Target, a Cro/CI family transcriptional regulator from Bacillota (possibly a single domain of it): MRKKKKSSFESSIHVYRAMARMTQQDLANRVGVSRQTIIQLERNKYNPSLLLAHDIANVFGVTIDDVFTFKETLNDDVEQEA

Starting antibody Fv: VH: QVQLQQSGAELMNPGASVKISCKSTGYVYGFHPTEWVKQRPGHGLEWMGEIAPAYEEANHNEKFKGKAIFTADASSNTAYMELSSLTSEDSAVYYCARPKIKKLELEQYWGQGTLVTVSA VL: DVLMTQTPLSLPVSLGDQASISCRSSQTLEDDDGIELLEWYLQKPGQSPKLLIYKASERSSGVPDRVSGSGSGTDFTLKISRVEAEDLGVYYCFQALQSPFTFGGGTKLEIK

Computed backbone of the complex, before any changes:
Amino acid sequence: MRKKKKSSFESSIHVYRAMARMTQQDLANRVGVSRQTIIQLERNKYNPSLLLAHDIANVFGVTIDDVFTFKETLNDDVEQEA
Amino acid sequence: QVQLQQSGAELMNPGASVKISCKSTGYVYGFHPTEWVKQRPGHGLEWMGEIAPAYEEANHNEKFKGKAIFTADASSNTAYMELSSLTSEDSAVYYCARPKIKKLELEQYWGQGTLVTVSA
Amino acid sequence: DVLMTQTPLSLPVSLGDQASISCRSSQTLEDDDGIELLEWYLQKPGQSPKLLIYKASERSSGVPDRVSGSGSGTDFTLKISRVEAEDLGVYYCFQALQSPFTFGGGTKLEIK
């Protein structure tokens, strides 16, 4: 049985936003997206483009890796076809 | 080394206006707001408002709307606060402050304070 | 506006004592993400305020381990486990949840 790697991440946007005293709307305006996009990013329910991730990190003066913590997981195959 | 250098003490007549500067030197990230804080003798600290250079919109404590105007000049890393129609209640030390954010850490830098004295 | 009430107003101590300062807000300081937006500042005589604690319990850079913050909701505490001369001054709590942001009235930590 062969396992596949799958990357995921958790964001710390809400922590950085709190330190910067920015609302979700403030951050959204700064990076040119809707407030709802920021909400979904903070809930880890949206996979941002590389440029959006960069722009968000740049608002706080930190790197993408500072804001987003990436993980690697292994998934088993769940179906086998005969 | 990050430093905030404020303009010097001011002795002012009632009804006049004064403009206080807050210059950032060293490594300062221009996206973060400059905050302004008032301290009257015996009255503690009072948050007046803030302005970010990349945003032209200030966030005021309503108490100071009409009294204080915040501006910023990104090219010189300098924030300004102008106080108008001065009265004795405006006699105070005024501080500026800015955050510096690192990976999951917050630091804050403060100016040395500017004493404004409004003669009676 | 969120009212911030500090107690005591003056806290006389001997060097080496433990000190505890209370701050109470008129409404919860917990944001939608569960972050407590409460800060503590120290202003030493003749100096600008200095950030000690943010997010209720996180120490800013350079703040010694003997200074700690705790609490949630509307009740917060700053503790200093072994008071040194460098700790003397006026402590302010500060809420960063709702504009206009507001300070507590201050607590003067002084030698008795």
């Amino acid at each position: 049985m062969r396992k596949k790697k799958k990357s995921s991440f958790e964001s710390s946007i809400h922590v950085y936003r709190a330190m910067a005293r920015m609302t979700q709307q403030d951050l959204a305006n700064r990076v040119g997206v809707s407030r709802q996009t920021i909400i979904q990013l903070e809930r880890n329910k949206y996979n941002p483009s590389l440029l959006l991730a960069h722009d968000i990190a740049n608002v706080f003066g930190v790197t993408i890796d500072d804001v987003f913590t990436f993980k690697e997981t292994l998934n088993d195959d769940v179906e086998q076809e005969a | 080394q990050v430093q905030l250098q404020q303009s010097g003490a001011e002795l002012m007549n009632p009804g006049a206006s004064v403009k206080i500067s807050c210059k950032s030197t060293g490594y300062v990230y221009g996206f973060h707001p400059t905050e302004w804080v008032k301290q009257r003798p015996g009255h503690g600290l009072e948050w007046m408002g803030e302005i970010a250079p990349a945003y032209e919109e200030a966030n005021h404590n309503e108490k100071f709307k009409g009294k204080a105007i915040f501006t910023a000049d990104a090219s010189s890393n300098t924030a300004y606060m102008e106080l108008s129609s001065l009265t004795s209640e405006d006699s105070a030390v005024y501080y500026c402050a800015r955050p510096k954010i690192k990976k999951l850490e917050l630091e804050q830098y403060w100016g040395q304070g500017t004493l404004v004295t409004v003669s009676a | 506006d969120v009212l911030m009430t500090q107690t005591p107003l003056s806290l006389p101590v001997s060097l080496g004592d433990q000190a505890s300062i209370s701050c109470r807000s008129s409404q919860t300081l917990e944001d939608d993400d569960g972050i407590e937006l409460l800060e503590w500042y120290l202003q030493k005589p003749g100096q600008s305020p200095k950030l000690l604690i943010y997010k209720a319990s996180e120490r800013s850079s350079g703040v010694p381990d003997r200074v700690s913050g705790s609490g949630s909701g509307t009740d917060f505490t700053l503790k200093i486990s072994r008071v040194e001369a460098e700790d003397l001054g006026v402590y302010y709590c500060f809420q960063a949840l709702q504009s206009p942001f507001t300070f507590g009235g201050g607590t003067k930590l002084e030698i008795k």

The site is mostly helical, taking in target residues H14 to A20, R30, E42, N58 to F60 and D66, with R21 and G61 in adjoining loops. At the start, CDR-H3 lies against V15, Y16, M19 and A20, CDR-H1 meets N58, and CDR-L1 covers H14. R21 forms salt bridges with VH E35 and VL E39.

Antibody residues are marked VH or VL and numbered sequentially along each chain; unmarked residues are the target's. All the complexes are computed models, and every outcome is a prediction drawn from them, not a measurement. Each round is compared with the template, the best design up to that point.

## Round 1: VH 105 and VL 54

We swap E to I at VH position 105 in CDR-H3, and Y to Q at VL framework position 54. The modelled interaction gets much weaker. Both original residues only graze M19, and the variant has no reliable placement on the target, so the contacts explain little and neither swap can be singled out.

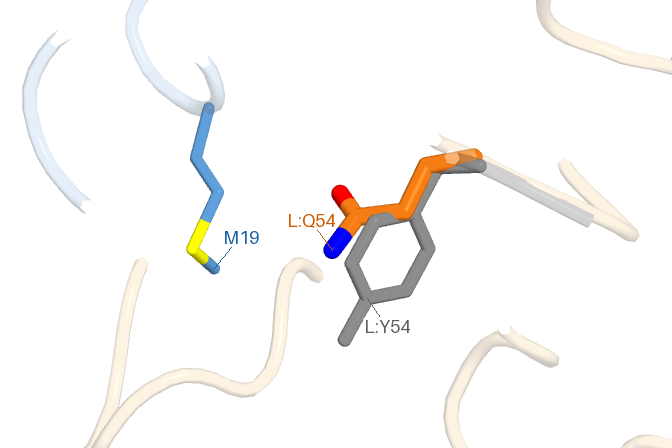
Y to Q at VL 54 beside M19, with the old side chain gray, the new one orange and target residues blue, as in all close-ups. Here and below, any dashes link polar atoms that lie close in one sampled model; the text goes by what most predictions agree on, which may be fewer bonds.

## Round 2: VH 104

With L to G at VH position 104, predicted affinity falls sharply. The leucine rests against V15 and Y16, and its backbone hydrogen-bonds to Y16. The glycine variant finds no convincing binding mode, probably because it gives up that hydrophobic contact and loosens CDR-H3.

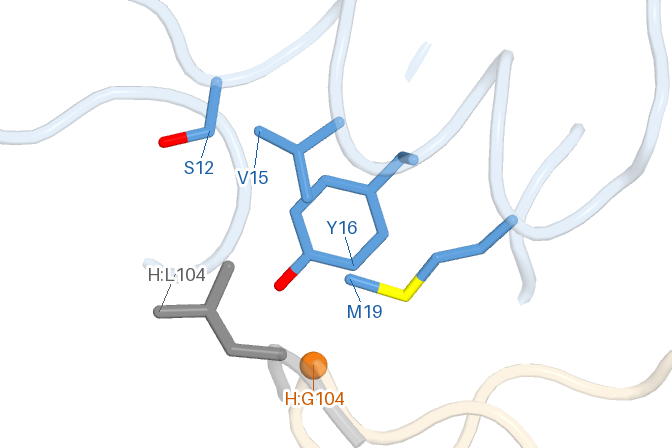
L to G at VH 104, with S12, V15, Y16 and M19.

## Round 3: VH 29 and 35

Two CDR-H1 swaps, Y to L at VH position 29 and E to W at VH position 35, score far below the template. The tyrosine hydrogen-bonds to N58 and touches G61, while the glutamate pairs with R21. Neither replacement can reproduce those polar interactions, but the variant's placement is uncertain and either could be responsible.

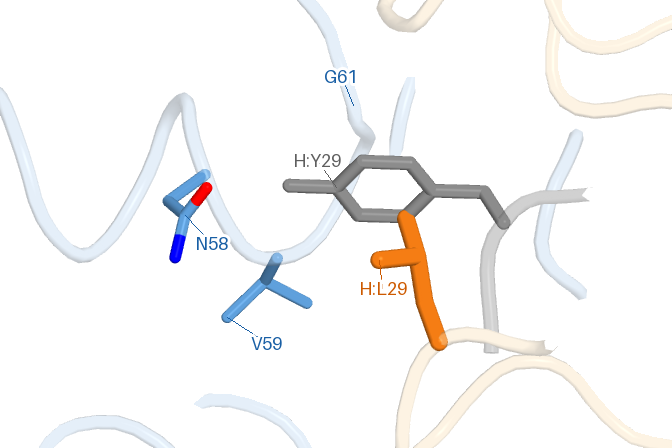
Y to L at VH 29 near N58, V59 and G61, with the variant laid onto the template's pose.

## Round 4: VH 101

Predicted affinity rises with I to F at VH position 101, and this becomes the template. The ring keeps isoleucine's contacts with Y16, M19 and A20 and also reaches F60, apparently filling this hydrophobic patch better.

The surroundings adjust too. VH K103 gains a backbone hydrogen bond to Y16, VL L37 meets A18, and VL K55 meets M19. VH Y29 loses its bond to the N58 backbone, and VH L106 eases away from M19.

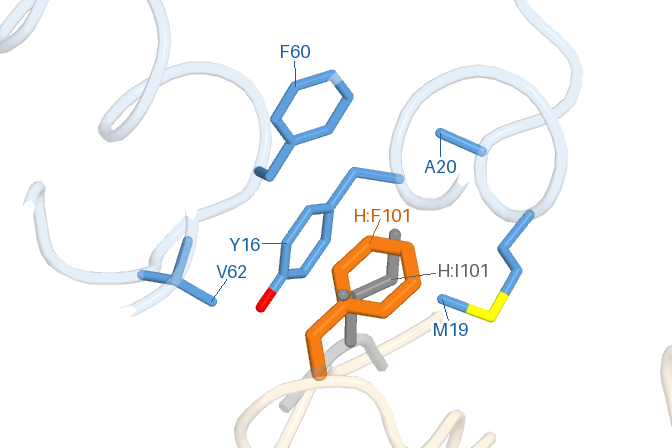
I to F at VH 101, among Y16, M19, A20, F60 and V62.

## Round 5: VH 103 and 106

Next come K to T at VH position 103 and L to Q at VH position 106, and the result is far inferior by the score. The lysine bonds to Y16 through its backbone and forms a salt bridge with D66; the leucine just brushes M19. Lost charge pairing or added polarity beside methionine could matter, though there is no trustworthy pose to check.

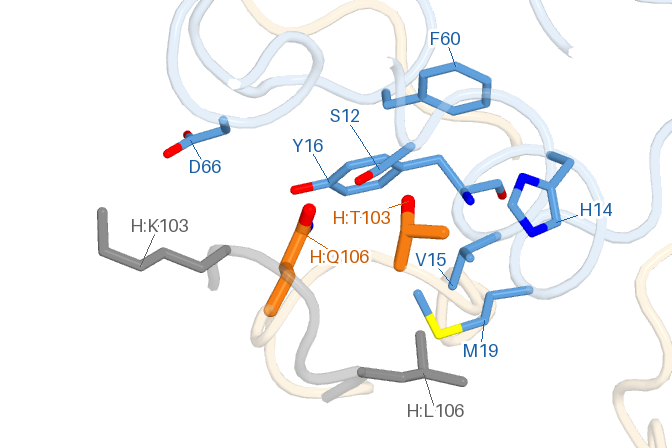
K to T at VH 103 and L to Q at VH 106, laid onto the template's pose, with target residues including Y16, M19 and D66.

## Round 6: VL 37

L to V at VL position 37, in CDR-L1, weakens the modelled interaction. Leucine sits against A18, whereas valine hardly reaches it, and the VH K103 bond to Y16 also goes. With so small a partner as alanine, the antibody probably has to supply the length.

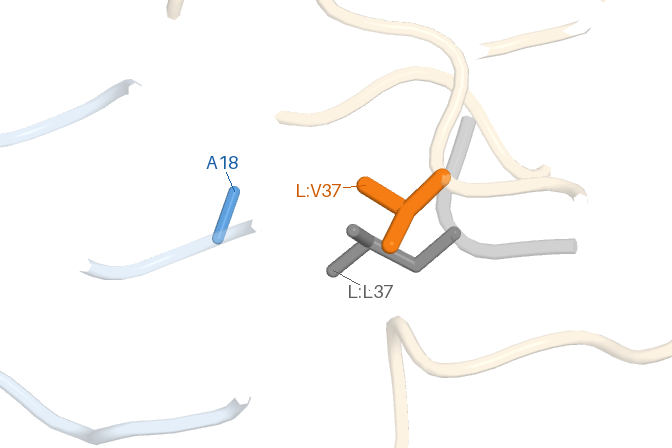
L to V at VL 37, next to A18.

## Round 7: VL 33

D to T at VL position 33 leaves predicted affinity essentially unchanged, so the template stays. Both residues touch H14, and threonine removes a negative charge close to E42, although the VH K103 bond to Y16 is lost. Relieving that repulsion does not seem sufficient in itself.

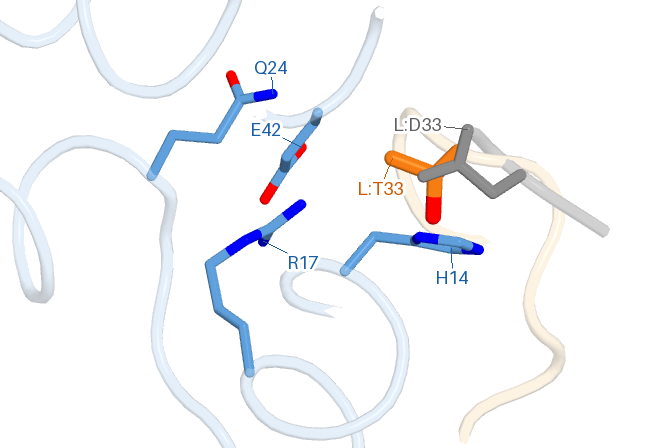
D to T at VL 33, with H14, R17, Q24 and E42.

## Round 8: VH 99 and VL 33

Combining P to L at VH position 99 with D to Y at VL position 33 makes the modelled interaction much stronger, and both swaps are carried forward. Proline has no persistent target contact, whereas leucine lies against A20 and R21. The tyrosine keeps the H14 contact and turns a like-charge encounter with E42 into packing and a hydrogen bond. VH F31 lets go of V59. Both swaps add plausible contacts, and this round cannot divide the credit.

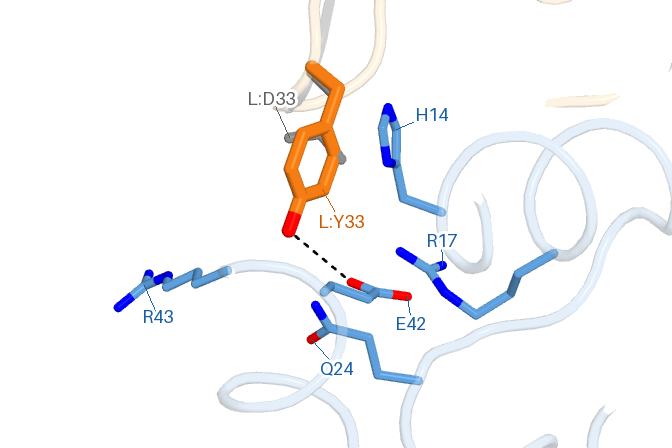
D to Y at VL 33, with H14, R17, Q24, E42 and R43.

## Round 9: VH 31 and 108

A variant with F to Y at VH position 31 and Q to A at VH position 108 scores level with the template and is not kept. Either ring lies against N58, and the hydroxyl adds no evident bond. Alanine gives up only a glancing contact with R21.

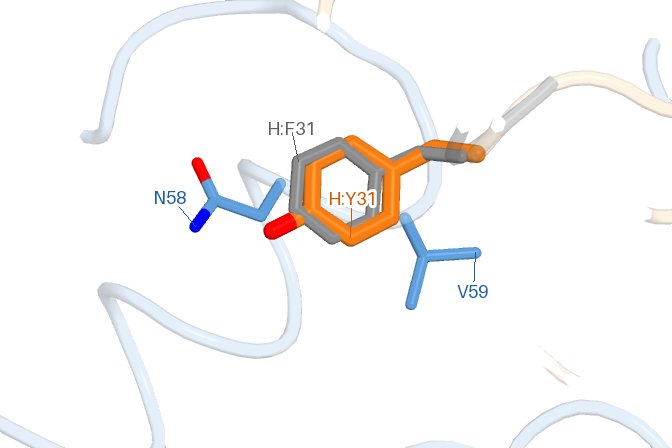
F to Y at VH 31, beside N58 and V59.

## Round 10: VL 33

Predicted affinity falls when we swap Y to D at VL position 33, restoring the starting residue. The H14 contact survives, but packing and hydrogen bonding with E42 give way to two neighboring negative charges. This isolates the tyrosine as a contributor in round 8. Given the threonine result, its advantage probably lies in actually engaging E42.

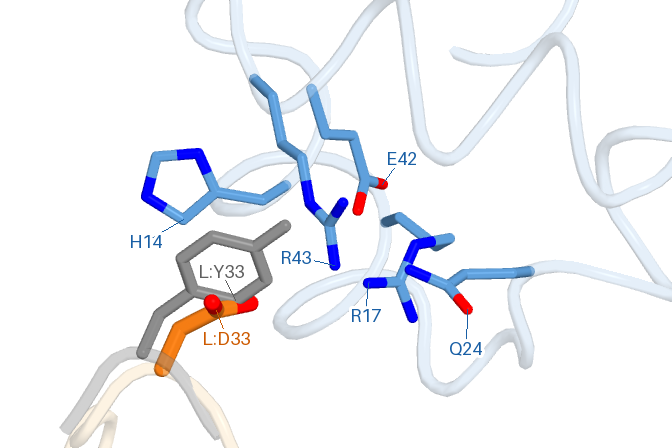
Y to D at VL 33, with H14, R17, Q24, E42 and R43.

## Round 11: VH 55 and VL 101

Here Y to T at VH position 55, in CDR-H2, accompanies F to Y at VL position 101, in CDR-L3. The pair scores below the template. Threonine loses the ring's contact with R30, and the VH E57 salt bridge to R30 disappears. The new VL tyrosine stays against R21 and bonds to its backbone, but VH L99 loses touch with that arginine. CDR-H1 gains contacts with R30, N58 and V59, apparently too little to compensate.

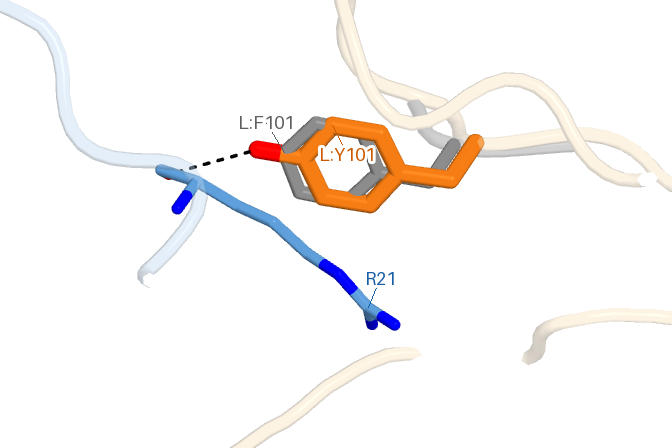
F to Y at VL 101, against R21.

## Round 12: VH 106

After L to P at VH position 106, the modelled interaction is far weaker. Proline still touches M19, and the only contact lost is between VH L99 and R21, which hardly accounts for so large a drop. Proline's restricted backbone and missing amide hydrogen may strain CDR-H3.

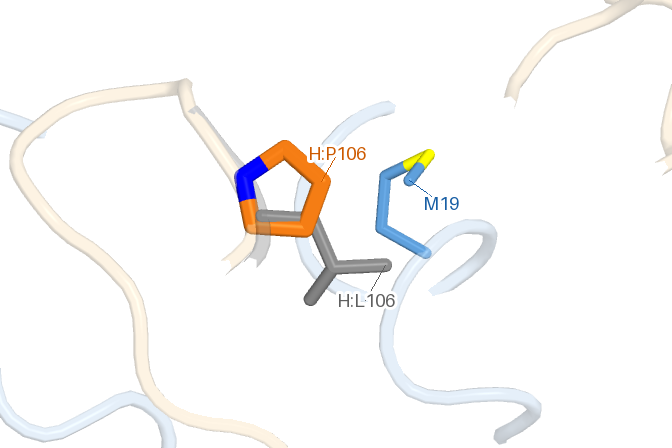
L to P at VH 106, beside M19.

## Round 13: VH 55 and 101

Y to N at VH position 55 with F to L at VH position 101 is about even by the score, and the template stands. Asparagine leaves R30, and the VH E57 salt bridge goes again. Leucine holds M19 and F60 but not Y16 or A20, and the VH K103 bond to Y16 is lost. New VH F31 contacts with R30 and V59 may offset this. Both leucine and phenylalanine reach F60, unlike the starting isoleucine, so that reach may matter more than aromaticity.

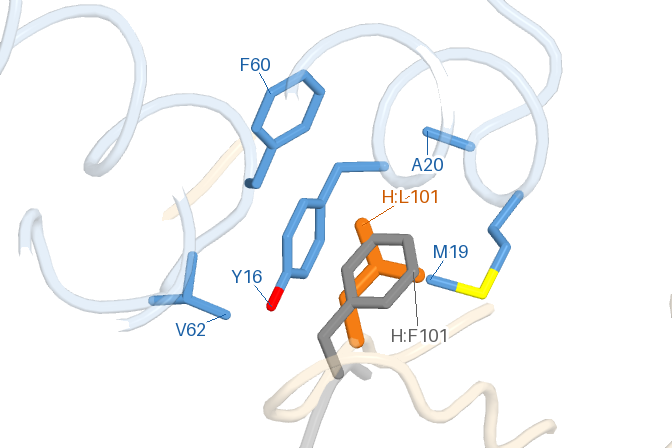
F to L at VH 101, among Y16, M19, A20, F60 and V62.

## Round 14: VH 32 and VL 94

We pair H to Y at VH position 32 with F to D at VL position 94, and predicted affinity falls. Tyrosine preserves histidine's packing and hydrogen bond at F60 and adds contact with G61. Aspartate replaces a ring against R21 with a salt bridge, but R21 loses both its VH E35 bridge and its VH L99 contact. The likely cost is trading one ion pair for another while shedding packing, though neither swap is tested alone.

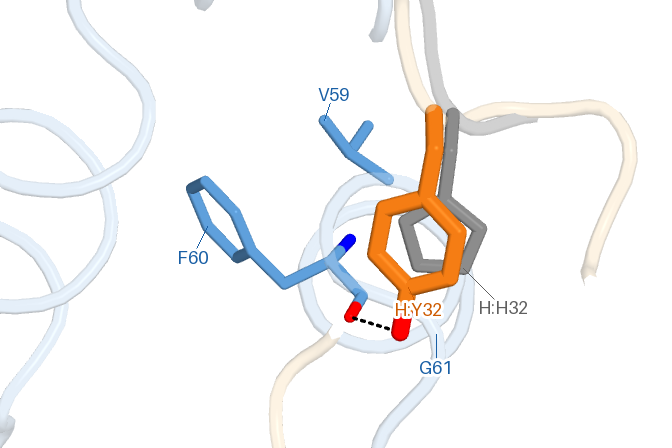
H to Y at VH 32, with V59, F60 and G61.

## Round 15: VH 31 and 108

F to A at VH position 31 and Q to Y at VH position 108 make no real difference to predicted affinity, and neither is kept. Alanine touches V59 in place of N58. Tyrosine packs against R21 and hydrogen-bonds to it, where glutamine only skims it, but VH L99 loses its own R21 contact. Gains and losses may simply cancel.

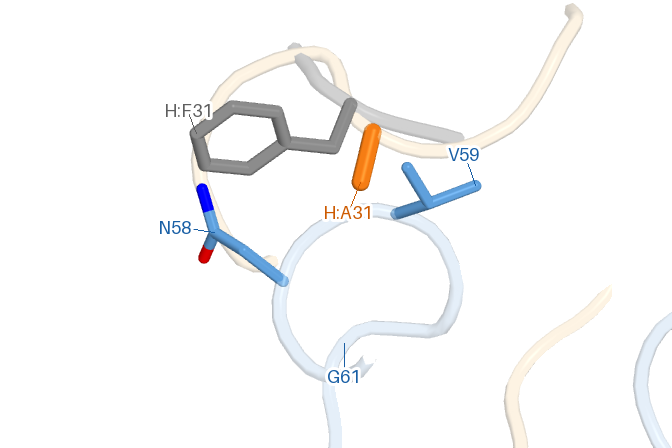
F to A at VH 31, near N58, V59 and G61.

## Round 16: VH 55 and 104

The design with Y to L at VH position 55 and L to R at VH position 104 is inferior by the score. The new leucine still meets R30, although the VH E57 salt bridge is lost and VH F31 gains a backbone bond there. Arginine abandons V15 and Y16 to hydrogen-bond with S12, T69 and the D66 backbone. Together with the glycine result, this suggests that polar bonds substitute poorly for hydrophobic packing here, though the CDR-H2 swap may contribute.

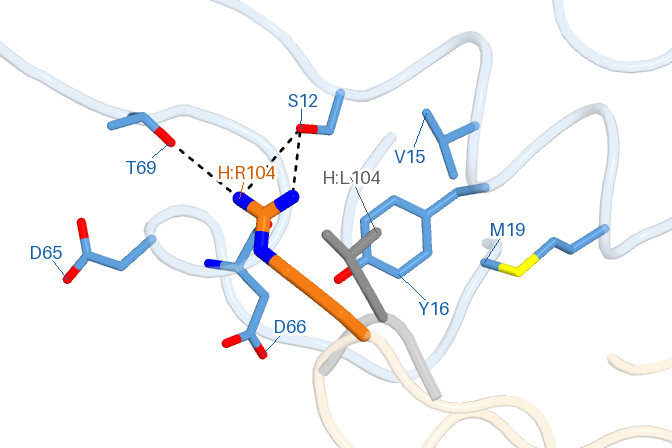
L to R at VH 104, with target residues including S12, V15, Y16, D66 and T69.

## Round 17: VH 99 and VL 37

With L to T at VH position 99 and L to V at VL position 37, predicted affinity drops steeply. Threonine makes no lasting contact with A20 or R21, and valine again falls short of A18, while VH F31 regains V59. The valine alone gave a smaller drop on an earlier template, which suggests that shortening VH 99 adds to the cost.

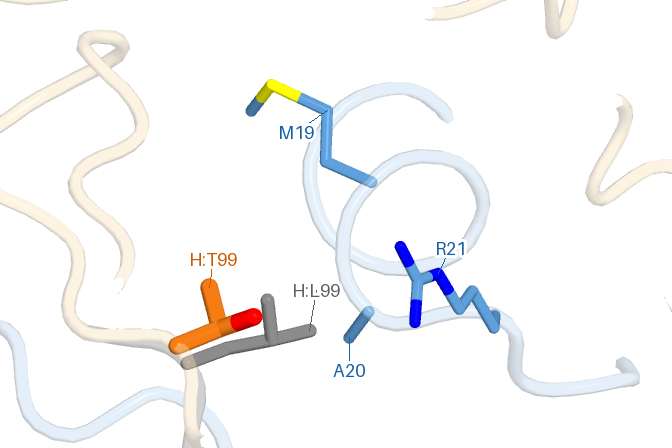
L to T at VH 99, with M19, A20 and R21.

## The resulting design

The best design is the round 8 template, carrying P to L at VH position 99, I to F at VH position 101 and D to Y at VL position 33. It scores far above the start, with moderate confidence in the modelled interface.

Final sequence: VH: QVQLQQSGAELMNPGASVKISCKSTGYVYGFHPTEWVKQRPGHGLEWMGEIAPAYEEANHNEKFKGKAIFTADASSNTAYMELSSLTSEDSAVYYCARLKFKKLELEQYWGQGTLVTVSA VL: DVLMTQTPLSLPVSLGDQASISCRSSQTLEDDYGIELLEWYLQKPGQSPKLLIYKASERSSGVPDRVSGSGSGTDFTLKISRVEAEDLGVYYCFQALQSPFTFGGGTKLEIK

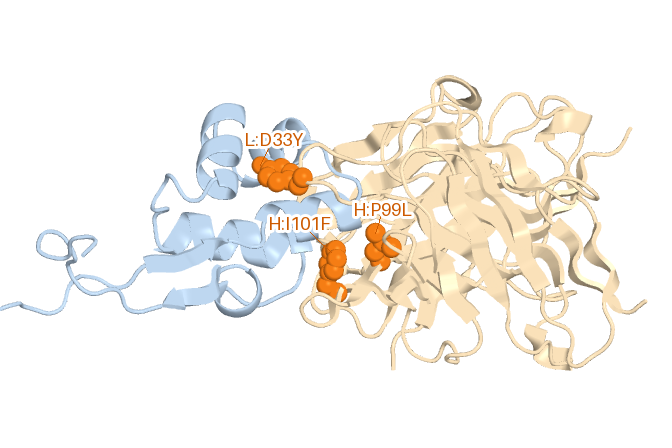
The whole final complex, with the target pale blue, the antibody pale orange and the side chains that differ from the start as orange spheres.

The predictions favor hydrophobic side chains long enough to cover the target from V15 to A20 and on to F60. That means phenylalanine, or perhaps leucine, at VH 101, with leucines at VH 104 against V15 and Y16, at VL 37 against A18, and probably at VH 99 against A20 and R21. At VL 33, they favor a tyrosine that spans H14 and E42 and bonds to the acid.

R21 appears best served by mixed surroundings: the charges of VH E35 and VL E39, and the rings of VL F94 and VL F101. The evidence for these, and for keeping VH K103, is indirect. VH 31 and VH 108 look tolerant, and VH 55 gives mixed results.

The predictions argue against glycine at VH 104, proline at VH 106, a shorter side chain at VL 37 and an acid facing E42. They also give no support to adding polar bonds at the expense of existing packing.